Supplementary note: successive single-residue replacements in a nanobody directed at a PemK/MazF family toxin

The starting design is a nanobody of 119 residues, and its placement on the target is unsettled: the computed structure does not commit to one way of docking, so no contact can be assigned to it with confidence. The target is the type II toxin-antitoxin system PemK/MazF family toxin from Clostridium perfringens; toxins of this family are typically ribonucleases that cut RNA. Everything said here about structure and binding comes from computational prediction, and nothing has been measured.

Target sequence: MARKIDTRFKRGDVLLIDLGQEVKGSEQKGKRPCVVISNNRGNGFSPVLTVLSITSQQKAAIPTHVEIEKSLENGLTYDKSLVLAEQVRTISKERVIRKFGTLSEDDMQKVDKAIMKSLFN

Starting nanobody sequence: QVQLAETGGGLVQPGGARTLSCAASESILSFNFMGWYRQAPGKPRELVAEIARSGVTNYGDSLKGRFTISRDNAANTVNLQMNNLAPEDTALYYCNALQVRPGGVVDYWGQGTQVTVSS

In silico complex, binder last:
């Protein structure tokens, strides 16, 4: 019996995700936009996704915060938003509420660089 | 203050078609999602269809193929084309708009428009 590949979620997708209320400190909580950073092989077969939070709140300009502009393709409505590359979460696909859209390749390259700065030496 | 206005409801024969339209008091592109929900007497409100600002659509179970949501940016409306209507589609249909804000998710609702499919 062949397993069907889940094609709903791809790297770079912008999703509305319920991160829950059981968080501490500066961790992001509640329902908010997130971008998928897990690779597409994992996204097709795993019950979980790895995501970064996106916020419209102003934050300090540091290398792990990526500024992105709203577009029709990404589905965001604030002129400028921040992807928080230090706020990595693994979440169940069941936490996904809706799909906003997808980040551009250019924005994902910026996110990739910020992930490297956040998680590697 | 966001206001949503539904039009297009009424009585329809089984197998018939209807288009519902929702106009918003501000640009429809200011919302992350717009869509349609319905509520039949004695039943919970359920998703019919929604469309993201990006154009990504989502439909309630078993409604895709019969119902189509679309966005008309020039008219500033979100429309629901309903085909092959049956008595079980009888319900009050609500326009919904969803906005993600720093403090959380905000929903706006219209007053609803009744669609009645004669038995």
């Amino acid at each position: 019996m062949a397993r069907k590949i889940d094609t709903r979620f791809k790297r770079g997708d912008v999703l509305l995700i319920d991160l829950g209320q059981e968080v501490k400190g500066s961790e992001q909580k509640g329902k908010r936009p997130c971008v998928v950073i897990s690779n597409n092989r994992g996204n097709g077969f795993s019950p979980v996704l790895t995501v970064l939070s996106i916020t419209s709140q102003q934050k300090a300009a540091i290398p792990t915060h990526v500024e992105i502009e709203k577009s029709l393709e990404n589905g965001l409505t604030y002129d400028k938003s921040l992807v928080l590359a230090e706020q990595v979460r693994t979440i169940s696909k069941e936490r996904v509420i809706r799909k906003f859209g997808t980040l551009s390749e250019d924005d994902m390259q910026k996110v990739d660089k910020a992930i490297m700065k956040s998680l590697f030496n | 203050q966001v206001q949503l206005a539904e039009t297009g409801g009424g009585l329809v024969q089984p197998g018939g078609a209807r288009t519902l339209s929702c106009a918003a008091s501000e640009s429809i592109l200011s919302f992350n999602f717009m869509g349609w929900y319905r509520q039949a007497p004695g039943k919970p409100r359920e998703l019919v269809a929604e469309i993201a600002r990006s154009g990504v659509t989502n439909y309630g179970d078993s409604l895709k193929g019969r119902f189509t949501i679309s966005r008309d940016n020039a008219a500033n409306t979100v429309n629901l084309q309903m085909n092959n209507l049956a008595p079980e589609d009888t319900a009050l249909y609500y326009c919904n708009a969803l906005q993600v804000r720093p403090g959380g998710v905000v929903d706006y609702w219209g007053q609803g428009t009744q669609v009645t499919v004669s038995s």

Residues are numbered sequentially along each chain as shown, not by an antibody scheme. The nanobody offers three variable loops, CDR1, CDR2 and CDR3, carried on a conserved framework. Each mutant below carries one replacement and is compared with the reference, the best design at that point. A replacement is carried forward only when its mutant becomes the new reference; the starting design is the first.

1. Mutant 1 carries the replacement Phe31 to Leu in CDR1 of the nanobody, and its predicted binding is about the same as that of the reference. Phe31 has no settled contact to lose. In the mutant's model, Leu31 comes only marginally close to the target's Thr77. A plausible inference is that a side chain at the edge of the interface can give up its aromatic ring at little cost. The starting design remains the reference.

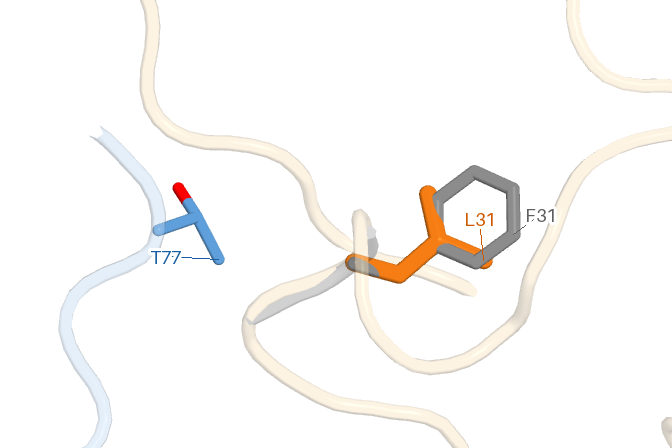
Close-up of Phe31 to Leu, with the old side chain in gray, the new one in orange and the target's Thr77 in blue. Here and below, any dashes link polar atoms that lie close in one sampled model; a bond that most other predictions lack is treated as absent in the text.

2. In mutant 2 the replacement is Ser54 to Gly, in CDR2, and it is predicted to weaken binding. Neither serine nor glycine has a settled position against the target, so the contacts offer no explanation. Chemically, the change removes a small polar hydroxyl group, and the nanobody may depend on it; that is an inference only. The reference is unchanged.

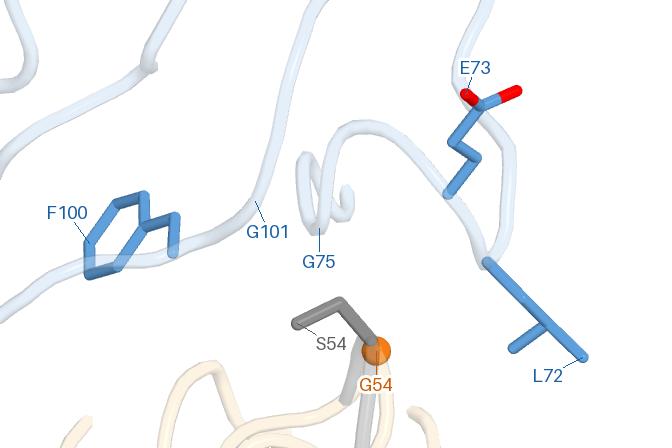
Close-up of Ser54 to Gly, with the target's Leu72, Glu73, Gly75, Phe100 and Gly101 drawn.

3. Arg101 to Leu, in CDR3, is the replacement in mutant 3; predicted binding stays level with the reference. The swap exchanges a long, positively charged side chain for a shorter, greasy one. With no dependable placement before or after, there are no contacts to compare, but the result suggests that the charge of Arg101 contributes little here. The starting design stays in place as the reference.

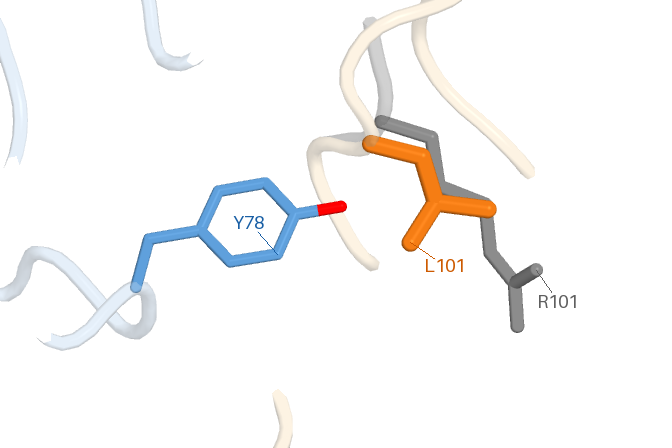
Close-up of Arg101 to Leu, with the target's Tyr78 drawn.

4. Mutant 4 returns to CDR2 with the replacement Ser54 to Tyr, which is predicted to weaken binding. Where glycine takes the serine side chain away, tyrosine puts a large aromatic one in its place. The contacts are again undefined on both sides of the comparison. One inference is that the site has little room for such bulk. The reference does not change.

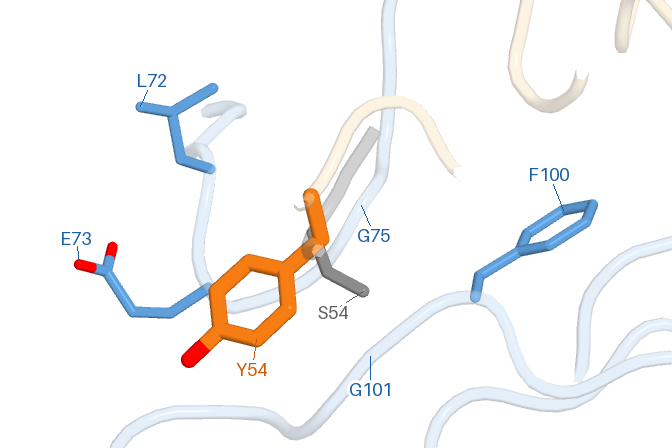
Close-up of Ser54 to Tyr, with the target's Leu72, Glu73, Gly75, Phe100 and Gly101 drawn.

5. For mutant 5 the replacement is Ser30 to Ala, in CDR1, and no real change in binding is predicted. Alanine is close to serine in size and lacks only the hydroxyl. No settled contact involves this nanobody residue in either version, and no target residue lies near it in the model. The likely reading is that position 30 sits outside the interface. The starting design is still the reference.

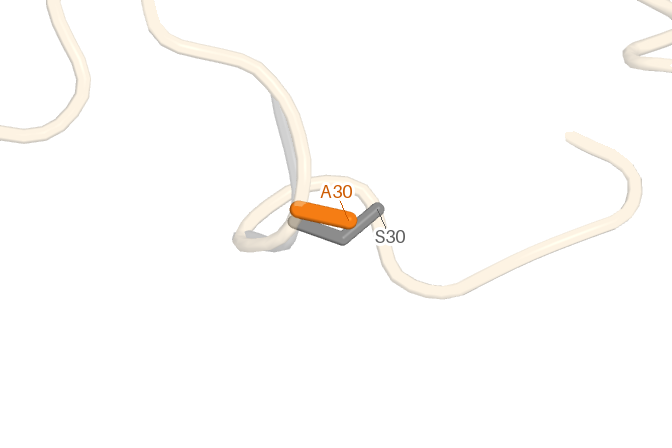
Close-up of Ser30 to Ala, where no target residue is close enough to be drawn.

6. Val56 to Gln, in CDR2, defines mutant 6, and the replacement is predicted to weaken binding. It turns a compact, greasy side chain into a longer, polar one. Because neither version docks in a settled way, the loss cannot be traced to a particular contact. It may be that this part of CDR2 favors a water-avoiding side chain. The reference is kept.

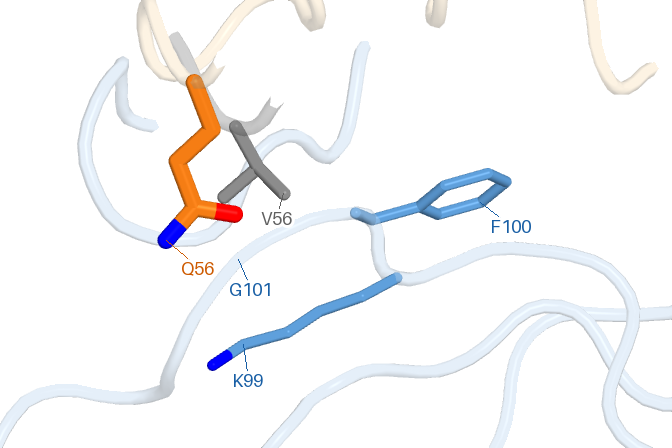
Close-up of Val56 to Gln, with the target's Lys99, Phe100 and Gly101 drawn.

7. Mutant 7 tests the same CDR2 position with Val56 to Ile, a replacement that is predicted to strengthen binding. Isoleucine keeps the greasy, branched character of valine and adds one carbon. Valine has no settled contact, whereas Ile56 rests against the target's Lys99, on a strand. The extra carbon plausibly gives more surface to lay along the greasy part of the lysine side chain. This mutant becomes the new reference, and Ile56 is carried forward.

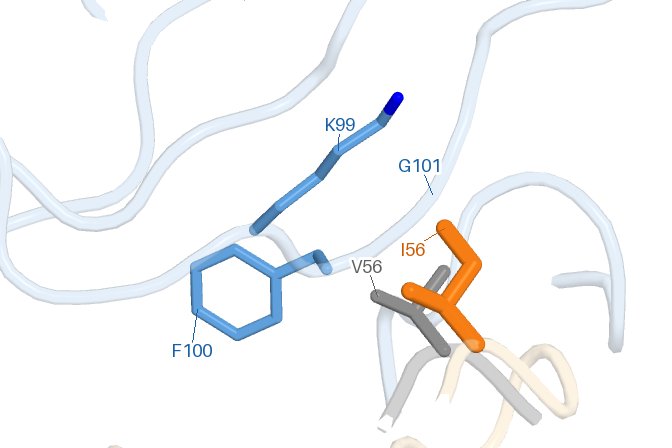
Close-up of Val56 to Ile, with the target's Lys99, Phe100 and Gly101 drawn.

8. With Ile56 in place, mutant 8 makes the CDR3 replacement Arg101 to Lys, and predicted binding is essentially unaltered. In the reference, Arg101 only grazes the target's Tyr78, which lies in a loop, and Lys101 does the same. Both side chains are long and positively charged, so a similar result is unsurprising for a residue with so slight a contact. The reference still carries Arg101.

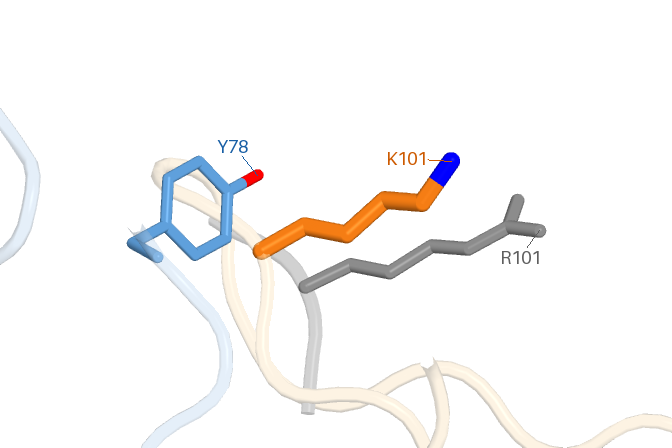
Close-up of Arg101 to Lys, with the target's Tyr78 drawn.

9. The replacement in mutant 9 is Ile56 to Trp, in CDR2, and it is predicted to weaken binding by a large margin. Ile56 lies against the target's Lys99 in the reference. With tryptophan the model no longer settles on a docked arrangement, and that contact goes with it. Tryptophan is greasy too, so its much greater size is the likelier problem. Ile56 stays in the reference.

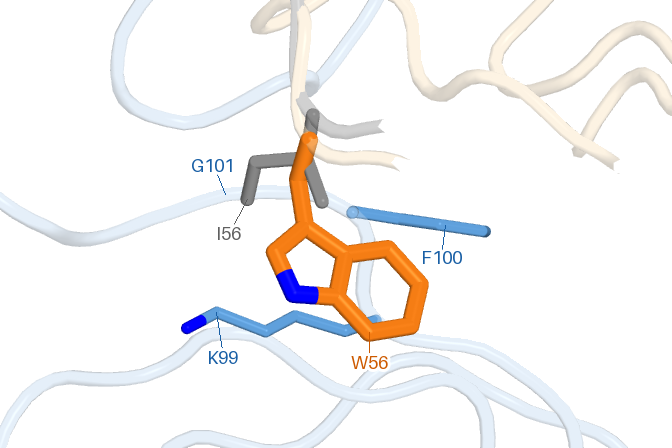
Close-up of Ile56 to Trp, with the target's Lys99, Phe100 and Gly101 drawn.

10. In CDR3, mutant 10 carries Val100 to Met, and much weaker binding is predicted. The nanobody's Val100 nestles against Pro33 and Phe100 of the target, both on strands. Once methionine replaces it, no dependable placement remains. Methionine is also greasy but longer and more flexible, which suggests that a short, compact side chain fits better between these neighbors. The reference is retained with Val100.

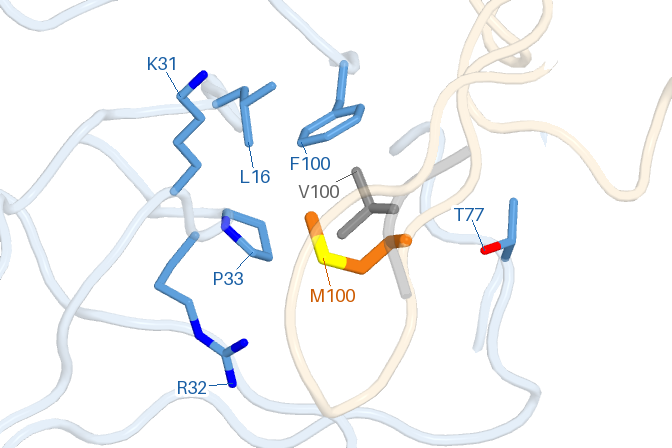
Close-up of Val100 to Met, with the target's Leu16, Lys31, Arg32, Pro33, Thr77 and Phe100 drawn.

11. Mutant 11 takes Arg101 to Gly, in CDR3, and this replacement is predicted to strengthen binding. The residue's own contact hardly differs, since Gly101, like Arg101, only skims the target's Tyr78. Elsewhere, the nanobody's Asn32 gains a hydrogen bond to the target's Thr77. Leucine and lysine at position 101 both leave predicted binding level, so removing the charge is not enough to account for the gain; losing the side chain's bulk may be what helps. Gly101 joins Ile56 in the new reference.

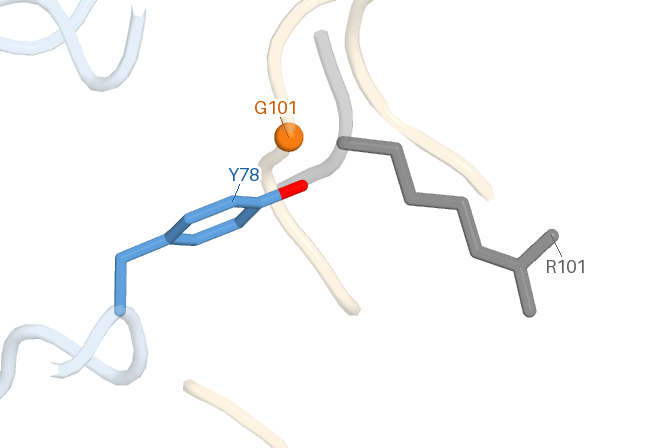
Close-up of Arg101 to Gly, with the target's Tyr78 drawn.

12. For mutant 12 the replacement is Ser54 to Arg, in CDR2, with a large predicted loss of binding. The reference now shows a defined role for this serine: its side chain makes a hydrogen bond to the backbone of the target's Phe100. With arginine the docked arrangement is no longer settled, and no contact can be assigned. Arginine is far larger than serine and probably does not fit in the same space. Ser54 is kept in the reference.

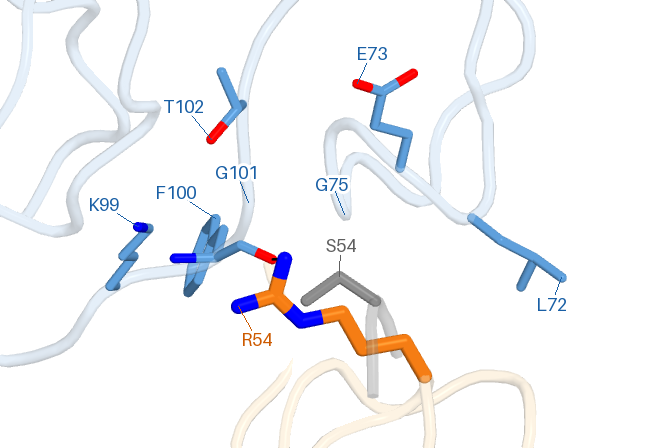
Close-up of Ser54 to Arg, with the target's Leu72, Glu73, Gly75, Lys99, Phe100, Gly101 and Thr102 drawn.

13. Ser54 to Thr, the replacement in mutant 13, is a much gentler change at the same CDR2 site, yet it too is predicted to weaken binding greatly. Threonine retains the hydroxyl group and adds a single methyl. Even so, the serine's hydrogen bond to the backbone of the target's Phe100 has no reliable counterpart, because the mutant's placement is unsettled. The inference is that space here is tight enough for one methyl to matter. The reference stands.

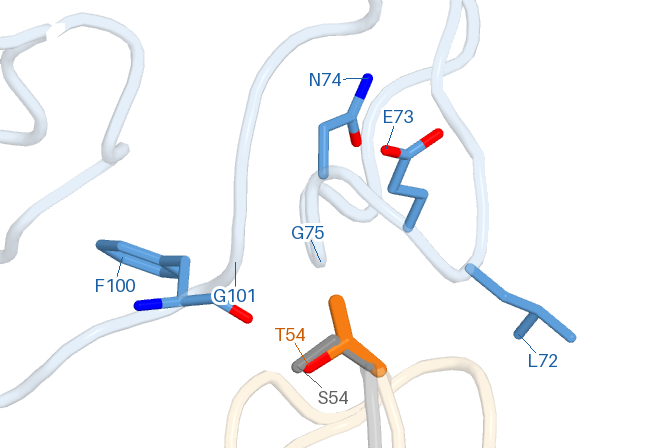
Close-up of Ser54 to Thr, with the mutant laid onto the reference's pose and the target's Leu72, Glu73, Asn74, Gly75, Phe100 and Gly101 drawn.

14. Mutant 14 replaces an aromatic residue in CDR1, Phe33 to Ile, and is predicted to strengthen binding. Phe33 lies against Arg98, Lys99 and Phe100 of the target; Ile33 keeps the first and last of these but gives up Lys99. Around it, the nanobody's Ala52 and Leu98 now both reach the target's Phe100, and Leu98 also meets Leu16. The hydrogen bond from Asn32 to Thr77 is lost. A smaller side chain may let its neighbors close in. Ile33 is carried forward in the new reference.

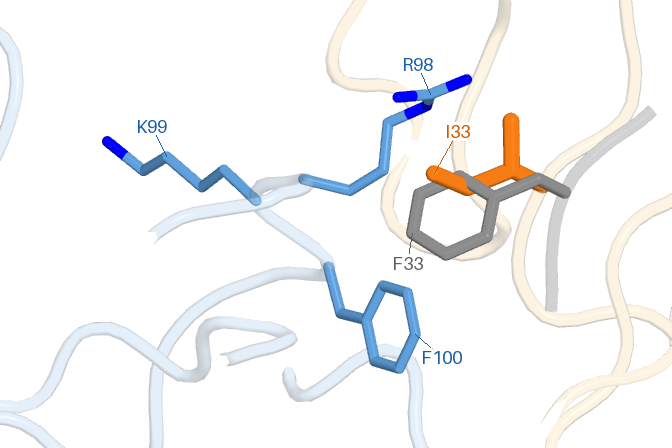
Close-up of Phe33 to Ile, with the target's Arg98, Lys99 and Phe100 drawn.

15. The CDR2 replacement Arg53 to Leu, in mutant 15, is predicted to strengthen binding. Arg53 is well engaged: its side chain hydrogen-bonds to the backbone of the target's Ser71 and Leu76 and lies against Leu72 and Gly75. It also sits close to Lys70, which has the same positive charge. Leu53 loses the hydrogen bonds but keeps the contacts with Leu72 and Gly75, while the nanobody's Leu29 drops its contact with Leu72. Relief from the like charges may outweigh what is lost. This mutant becomes the reference.

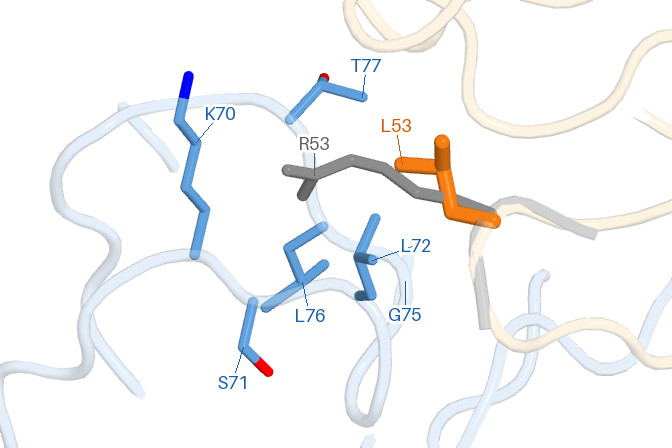
Close-up of Arg53 to Leu, with the target's Lys70, Ser71, Leu72, Gly75, Leu76 and Thr77 drawn.

16. Mutant 16 carries Asn32 to Leu, in CDR1, and far weaker binding is predicted. In the reference, the side chain of Asn32 makes a hydrogen bond to the backbone of the target's Gly75 and also touches Phe100. The leucine version has no settled docking. Leucine is similar in size but cannot form hydrogen bonds through its side chain, so the lost polar contact is a reasonable suspect. The reference keeps Asn32.

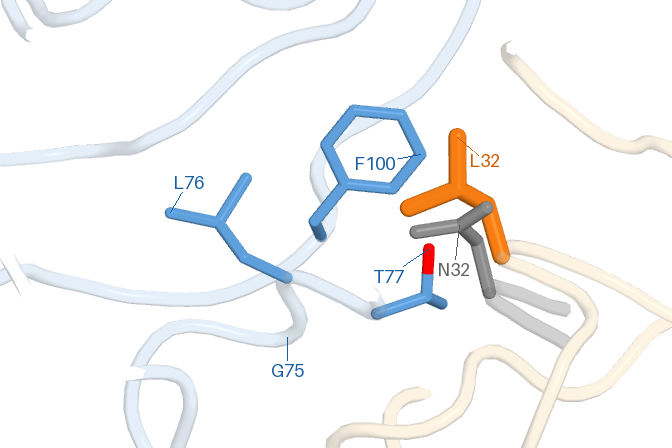
Close-up of Asn32 to Leu, with the target's Gly75, Leu76, Thr77 and Phe100 drawn.

17. Asn32 to Ser is the replacement in mutant 17, and it also is predicted to weaken binding greatly. Here the model retains both contacts of the original residue: Ser32 still hydrogen-bonds through its side chain to the backbone of the target's Gly75 and still touches Phe100. There is even an added hydrogen bond from the backbone of the nanobody's Pro102 to the target's Gln57. The listed contacts therefore do not explain the size of the loss. The reference remains as it was.

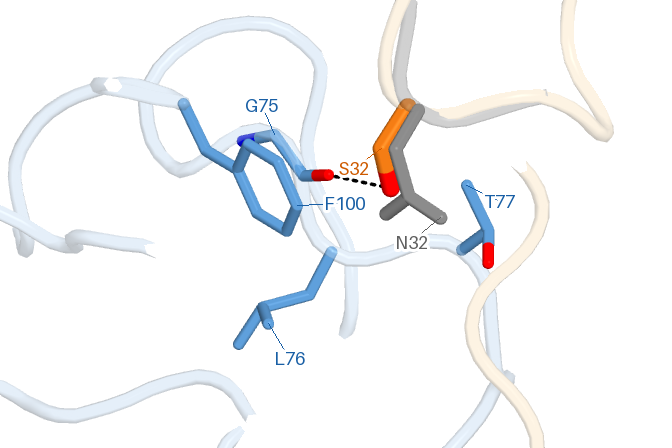
Close-up of Asn32 to Ser, with the target's Gly75, Leu76, Thr77 and Phe100 drawn.

The best design overall is thus mutant 15, which combines Ile33, Leu53, Ile56 and Gly101. It is predicted to bind far more strongly than the starting design, and its modelled interface is a confident one.

Final nanobody sequence: QVQLAETGGGLVQPGGARTLSCAASESILSFNIMGWYRQAPGKPRELVAEIALSGITNYGDSLKGRFTISRDNAANTVNLQMNNLAPEDTALYYCNALQVGPGGVVDYWGQGTQVTVSS

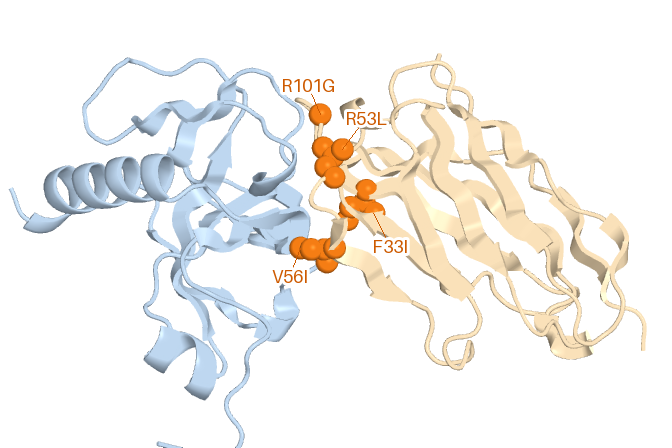
The whole final complex, with the target in pale blue, the nanobody in pale orange and the side chains that differ from the start shown as orange spheres.

What this target wants from a binder, as far as these predictions go, is a compact, mostly greasy surface with a few well-placed polar groups. The center is the target strand running from Arg98 to Phe100. In the final model, the nanobody's Ile33, Ala52, Leu98 and Val100 gather around Phe100, and Ile56 covers Lys99. Arg98 is met by a salt bridge with Glu50 and a hydrogen bond with Tyr37. At the edges, Leu53 covers Leu72 and Gly75, Val105 touches Leu16 and Lys31, and Pro102 meets Tyr78. Of these positions, only 33, 53, 56 and 100 are tested by replacement; the roles of the others are read from the model alone.

The predictions favor modest, greasy side chains at the tested contact sites. Position 56 prefers isoleucine to valine, and polar glutamine and bulky tryptophan both do worse. Position 100 favors valine over methionine, and position 33 isoleucine over phenylalanine. At position 53, near Lys70, leucine is favored over arginine, which argues against placing positive charge there.

Two positions appear to need their particular polar residue. Ser54 pairs with the backbone of Phe100 through its side chain and with that of Leu72 through its own backbone; glycine, tyrosine, arginine and threonine are all predicted to be worse. Asn32 is favored over both leucine and serine, although the serine result shows that keeping the visible contacts is not sufficient.

At position 101, glycine is favored, while leucine and lysine merely match arginine. Positions 30 and 31 tolerate the single changes tried, but only in the starting design, whose docking is unsettled, so that tolerance is a weaker lesson. What the predictions advise avoiding is extra bulk at positions 54 and 56, positive charge near Lys70, and the loss of Asn32.